# Side-chain choices in a minibinder for an S24/S26 peptidase domain

How can a small protein cover a surface where oily side chains lie among charges and exposed backbone, without leaving buried polar groups unpaired? That is the problem posed by this target, a peptidase S24/S26A/S26B/S26C domain-containing protein from the Terrabacteria group. All structures and binding effects here are computed, not measured.

Target: MSNINEVVRLMYEAFDDNLDFSFPINGSSMQPFLYKDDIVRLRKCHMAYPGDIVFYKHGDNYILHRVVRVNKDGSYNIVGDHQTKCDLNVDSSMIIGVVVAYKKRNQKKYNPLKGIRYFIYHHLVRLKLVRFLNSKLF

Starting binder, 71 residues: MKKVSQKDLDKFAKKLKKKYPSFFVTIKIEDGKIIVSFSNDSDSFELSIKKTDQEKLEKIVEKFLKKLSKL

Predicted complex (target, then binder):
């Protein structure tokens, strides 16, 4: 398997060419929205908003989680849908890309994050239901 | 600008298979975008390319394959 740092360098090269970059996700922290081997399509991120799913560096790790707050200084609070512990005040320079579409492993086509399903899920996050459930369950 | 055809993309993919035999590359037109899928033993990823011509597309794809072949 290739080093994740080399994959990230390829992501940045794609973004420099104004291309979107897709890869299969690994892990369970975005359940029930995304499962292992679901494919996400990333786009260069200029600014993220609450409800967006971002790919970012935190310490030595690369993480795909959801923005739950944009702080006054422009930093982000980010947490996995299946988790309760937020990464607080993540600097905007740590954001590599934003998810614009996804494809479940048994599907042939991508689901855009601006469709009705995404719109409903995005509003649930803005109504604090996801964050509230995260605080109650974890 | 000349639109890219699937026939031209298939021809290019065959050329790439000969030049980079360790990679599986597929190129398809979907929803007005060109989807280039790359895979080998270690990696699988896709590029989504909006509005391009065949010449620019080929340069982009070969750039990425060249970098992958060095890993």

Each step makes substitutions in the working design, the best binder so far, and is compared with it.

## Step 1: I35V/E46P

What does I35V/E46P do to the binder's predicted affinity for the target?

Result: It lowers it sharply, leaving no reliable pose. Binder I35, on strand 2, only grazes target R41. E46, on strand 3, pairs its backbone with target S22, forms a salt bridge with K103 and hydrogen-bonds to Y110. Proline lacks a backbone NH and probably disrupts the strand pairing, though I35V may contribute.

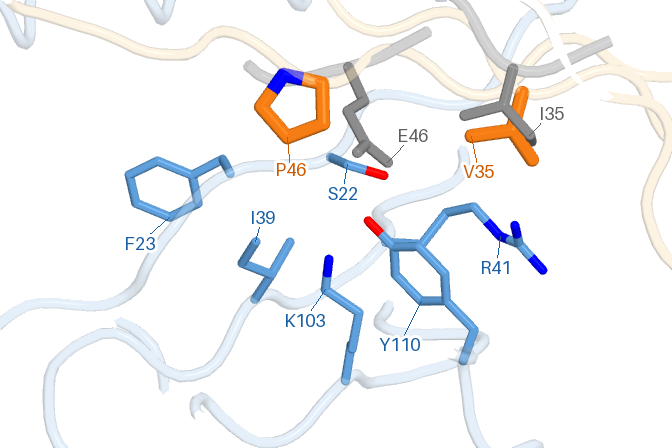
E46P and I35V near target S22, R41, K103 and Y110, with old side chains gray, new ones orange and target residues blue. Only one of the repeated predictions is pictured each time, with dashes for its possible hydrogen bonds; the discussion ignores those that don't recur across predictions.

## Step 2: K28R

Does K28R reduce the binder's predicted affinity?

Result: No, affinity seems to increase, and K28R is kept. On binder strand 1, lysine has no steady target contact, while arginine lies near the like-charged target K103, which hardly explains a gain. New hydrogen bonds from binder S42 and D43 to the backbone of target M1 and S2 suggest an indirect effect.

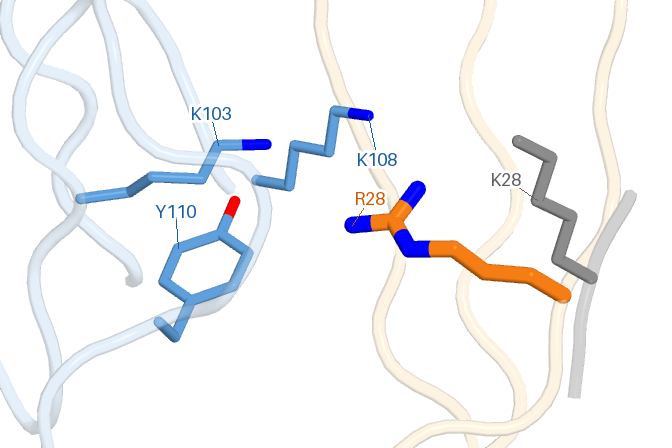
K28R near target K103, K108 and Y110.

## Step 3: E30K

Does the E30K variant weaken or strengthen the modelled association?

Result: It weakens it greatly, and no dependable pose emerges. Binder E30, on strand 1, rests against target K109 and hydrogen-bonds to the Y110 backbone. Lysine cannot accept such a bond and would probably be repelled by this lysine-rich loop.

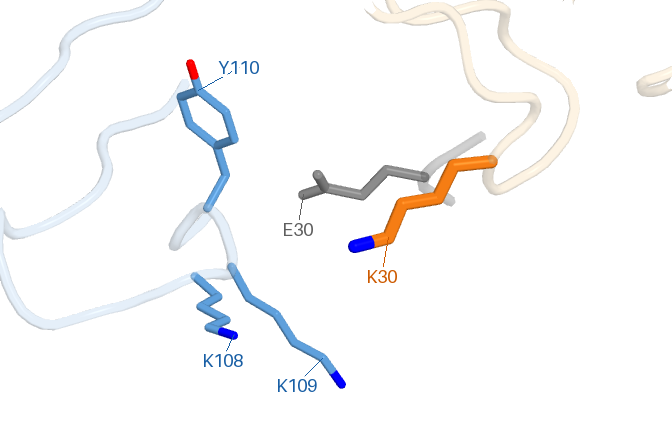
E30K near target K108, K109 and Y110.

## Step 4: L47Q/I49V

What does L47Q/I49V do to predicted affinity?

Result: It lowers it steeply, and the binder's placement becomes uncertain. On strand 3, binder L47 meets target F21 and I49 meets L19. Making one polar and the other shorter probably spoils this hydrophobic packing, but their effects are not separated.

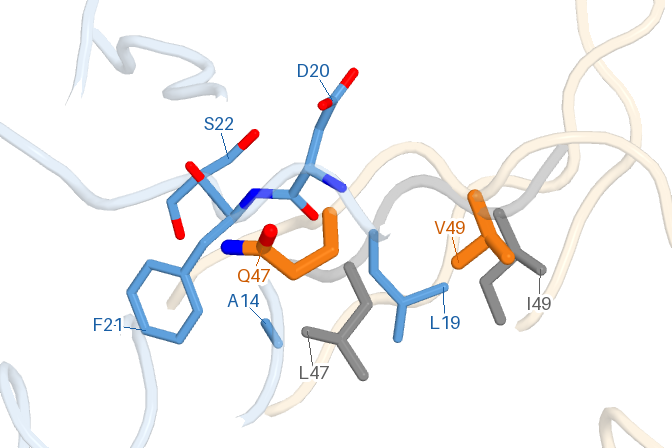
L47Q and I49V, laid onto the earlier design's pose, near target L19 and F21.

## Step 5: E30K/L71K

Does E30K/L71K reduce predicted affinity?

Result: Yes, affinity seems to fall heavily, again without a trustworthy pose. The binder's terminal L71 lies against target E6, so lysine could in principle pair with that acid. It does not rescue E30K, which alone suffices for such a loss.

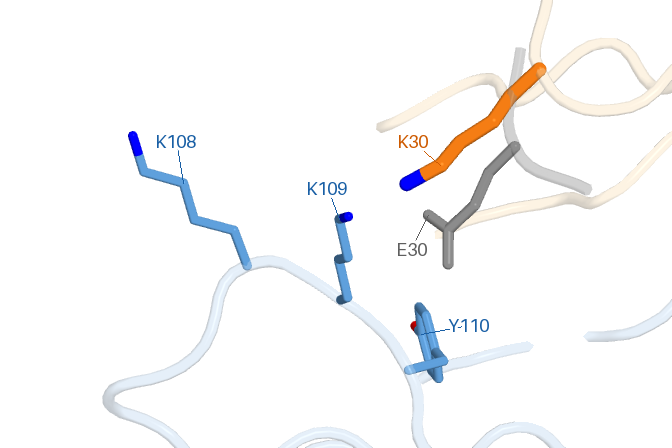
E30K near the target loop residues K108, K109 and Y110.

## Step 6: E46H/K50E

Does the E46H/K50E variant weaken or strengthen the predicted association?

Result: It weakens it markedly. Binder H46 keeps the backbone pairing with target S22 but loses glutamate's links to K103 and Y110. Binder S42 also releases target M1, and L47 leaves F21. Loop position 50 has no steady target contact with either side chain, so histidine is the likelier cause, though it is not isolated.

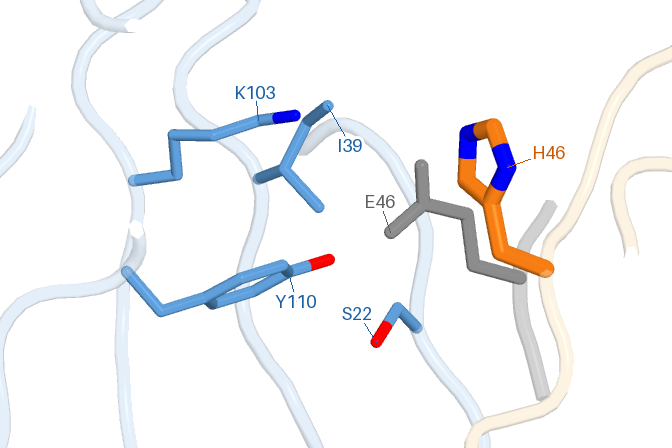
E46H near target S22, K103 and Y110.

## Step 7: F64M

What does F64M do to predicted affinity?

Result: It lowers it greatly. On binder helix 2, F64 covers L10, E13 and A14 of the target helix, whereas methionine reaches only L10. The broad ring apparently fills this space better than a thin, flexible chain.

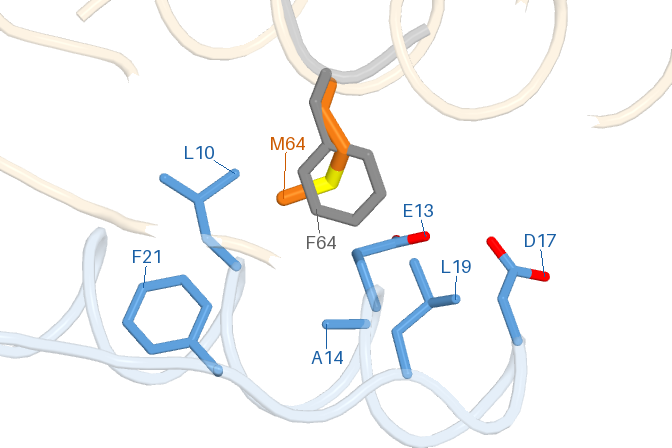
F64M near target L10, E13 and A14.

## Step 8: S48N

Does S48N reduce predicted affinity?

Result: Yes, affinity seems to drop sharply. On binder strand 3, asparagine keeps serine's backbone bond to target D20 and its packing against D20 and R41, so local contacts do not explain the loss. Farther off, binder K67 gains target L10, while S42 and D43 lose their hydrogen bonds to M1 and S2.

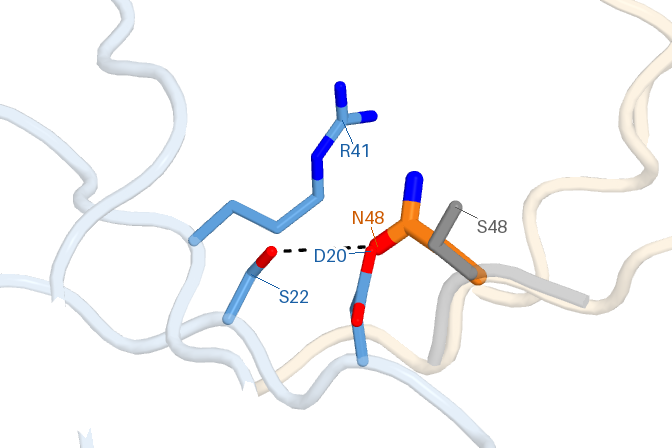
S48N near target D20, S22 and R41.

## Step 9: R28E

Does the R28E variant weaken or strengthen the modelled association?

Result: It weakens it. Glutamate might seem a natural partner for target K103, yet it finds no steady contact. Binder S42 loses its bond to target M1, although E46 and L47 gain packing against S22 and L19. Simple charge matching does not account for this position.

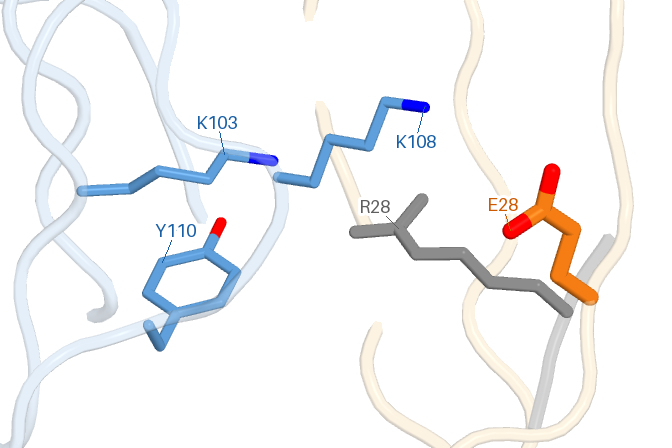
R28E near target K103, K108 and Y110.

## Step 10: S42K

What does S42K do to predicted affinity?

Result: It raises it, and S42K joins K28R in the working design. In this binder loop, serine's backbone bond to target M1 gives way to a glancing touch, while binder K67 settles against target L10. The contacts offer no clear reason, but the M1 bond appears dispensable.

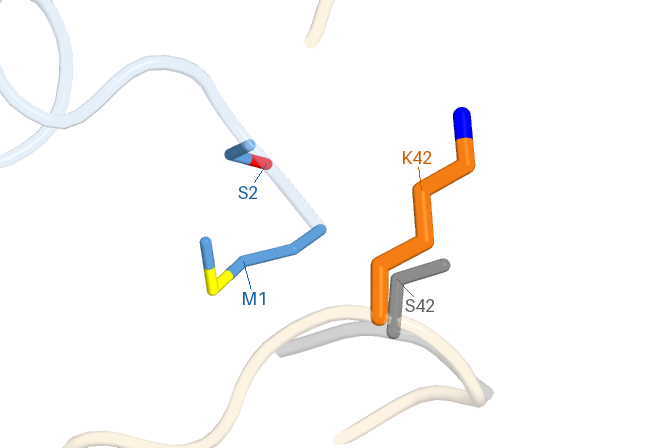
S42K near target M1 and S2.

## Step 11: S48R

Does S48R reduce predicted affinity?

Result: No, affinity seems steady, and S48 stays. Arginine keeps the backbone pairing and adds a salt bridge with target D20, but approaches the positive R41 and R43. Elsewhere, binder E46 gains a salt bridge with target R41 and K42 bonds to M1, while E30 loses K109 and Y110. Gains and losses may cancel.

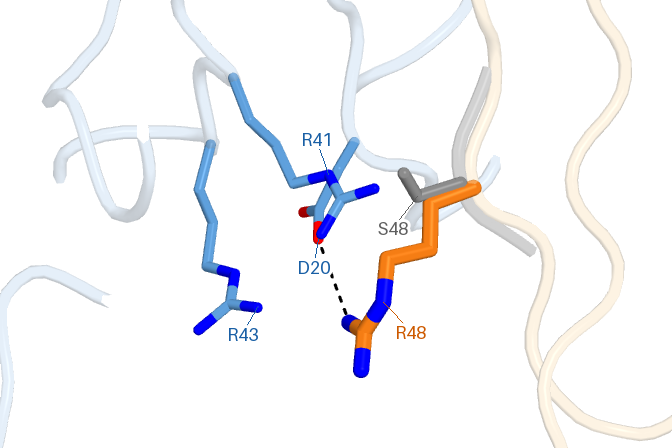
S48R near target D20, R41 and R43.

## Step 12: F45Y/E46Q

Does the F45Y/E46Q variant weaken or strengthen the predicted association?

Result: It weakens it greatly. On binder strand 3, Y45 keeps phenylalanine's contact with target F21 and adds V7 and F23. Q46 still bonds to target S22 and Y110 but forms no salt bridge with K103, and binder E30 loses its contacts. Either a hydroxyl in oily surroundings or the missing charge could be responsible.

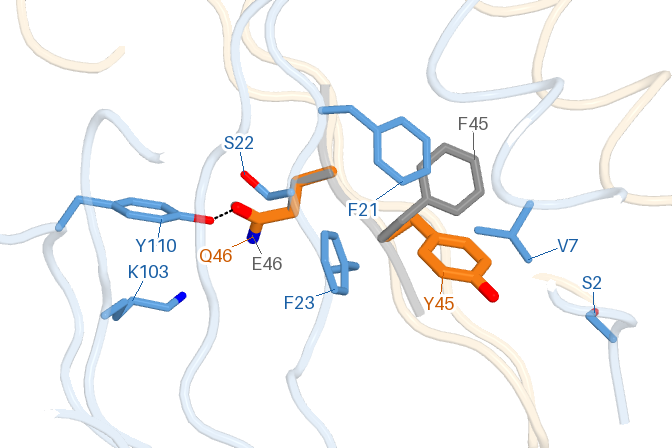
F45Y and E46Q near target V7, F21, F23, K103 and Y110.

## Step 13: L47T

What does L47T do to predicted affinity?

Result: It lowers it drastically, with no convincing pose. Threonine suits strands but is shorter and more polar than leucine. Together with step 4, this suggests that binder position 47 needs a sizeable hydrophobic side chain against target F21.

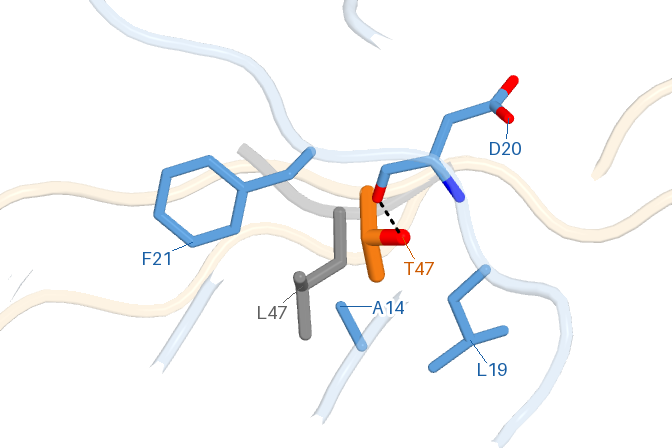
L47T near target A14, L19 and F21.

## Step 14: S48T/I49M

Does S48T/I49M reduce predicted affinity?

Result: No, affinity seems to increase, and both substitutions are kept. Binder T48 retains the backbone pairing with target D20 and adds a hydrogen bond to R41, while M49, like isoleucine, meets L19. Binder I35 now reaches target Y110, F64 extends to L19, and K50 no longer lies near the like-charged R43. Threonine's strand preference and methionine's flexibility may both help, but neither is tested alone.

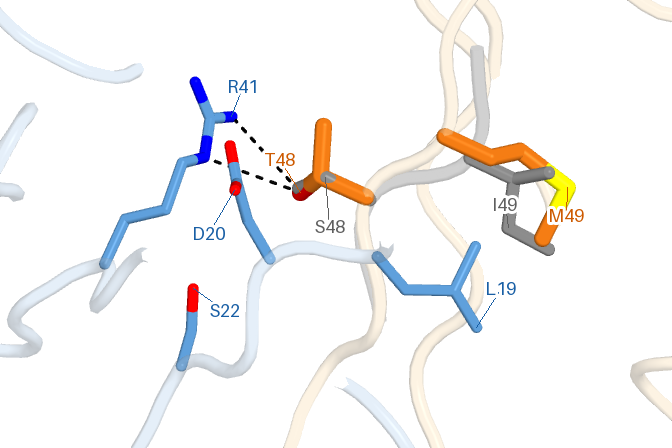
S48T and I49M near target L19, D20 and R41.

## Step 15: S44L/L68A

Does the S44L/L68A variant weaken or strengthen the modelled association?

Result: It does neither, and the pair is not adopted. On binder strand 3, S44 only brushes target F23 and P24, whereas leucine rests against I39. On helix 2, alanine gives up L68's faint contact with target L10, while binder L47 gains L19. These effects may be small or may offset each other.

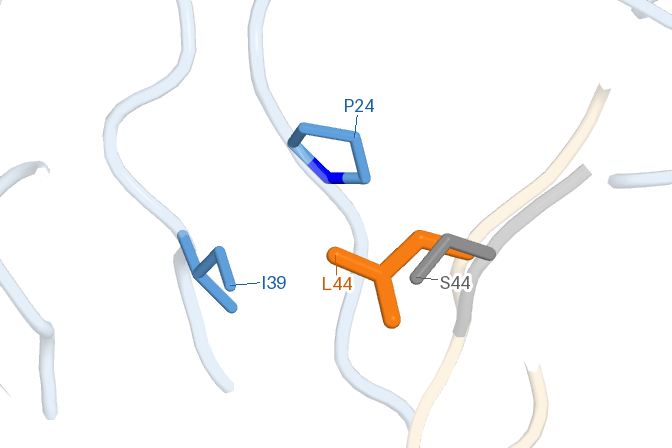
S44L near target P24 and I39.

## Step 16: E46D

What does E46D do to predicted affinity?

Result: Nothing meaningful; it holds steady, and E46 stays. Binder D46 keeps the backbone pairing with target S22 and the hydrogen bond to Y110 but loses the K103 salt bridge. That bridge therefore seems optional, although negative charge near the target's lysines may still matter.

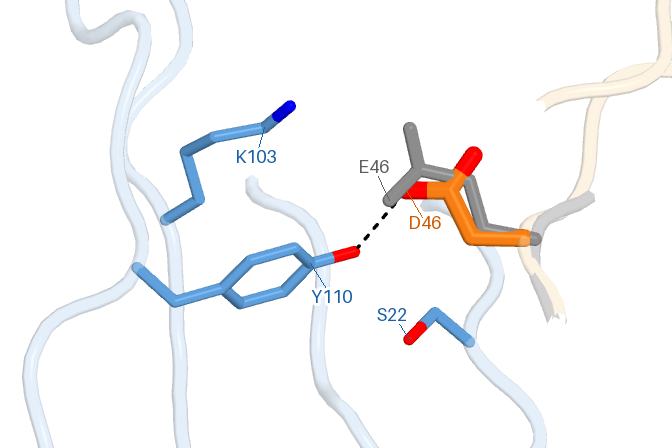
E46D near target S22, K103 and Y110.

## The final design

The best design carries K28R/S42K/S48T/I49M. It has a confidently modelled interface and is predicted to bind far better than the starting binder.

Final binder: MKKVSQKDLDKFAKKLKKKYPSFFVTIRIEDGKIIVSFSNDKDSFELTMKKTDQEKLEKIVEKFLKKLSKL

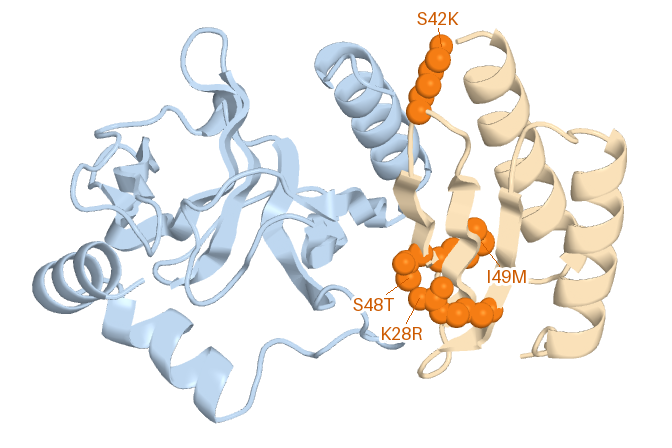
The whole final complex, with the target pale blue, the binder pale orange and side chains that differ from the start as orange spheres.

## What this target wants

The predictions favor a binder strand that pairs with the target backbone at D20 and S22, through binder positions 48 and 46. Beside it, binder F45, L47, M49 and F64 cover the hydrophobic patch around target L10, A14, L19 and F21. The clearest preferences are leucine over a polar residue at 47 and phenylalanine over methionine at 64.

Around this core, the predictions favor glutamate at binder position 30, facing target K109 and Y110, and either acid at 46. T48, bonded to target R41, is favored together with M49. Binder R28 and K42 also help, for unclear reasons. Binder K63 and K67 form salt bridges with target D17 and E13, though their value is untested.

The substitutions to avoid are E30K, L47T, F64M, S48N and, less severely, R28E. Proline, histidine and glutamine at 46 are also suspect, though each appears only alongside another substitution.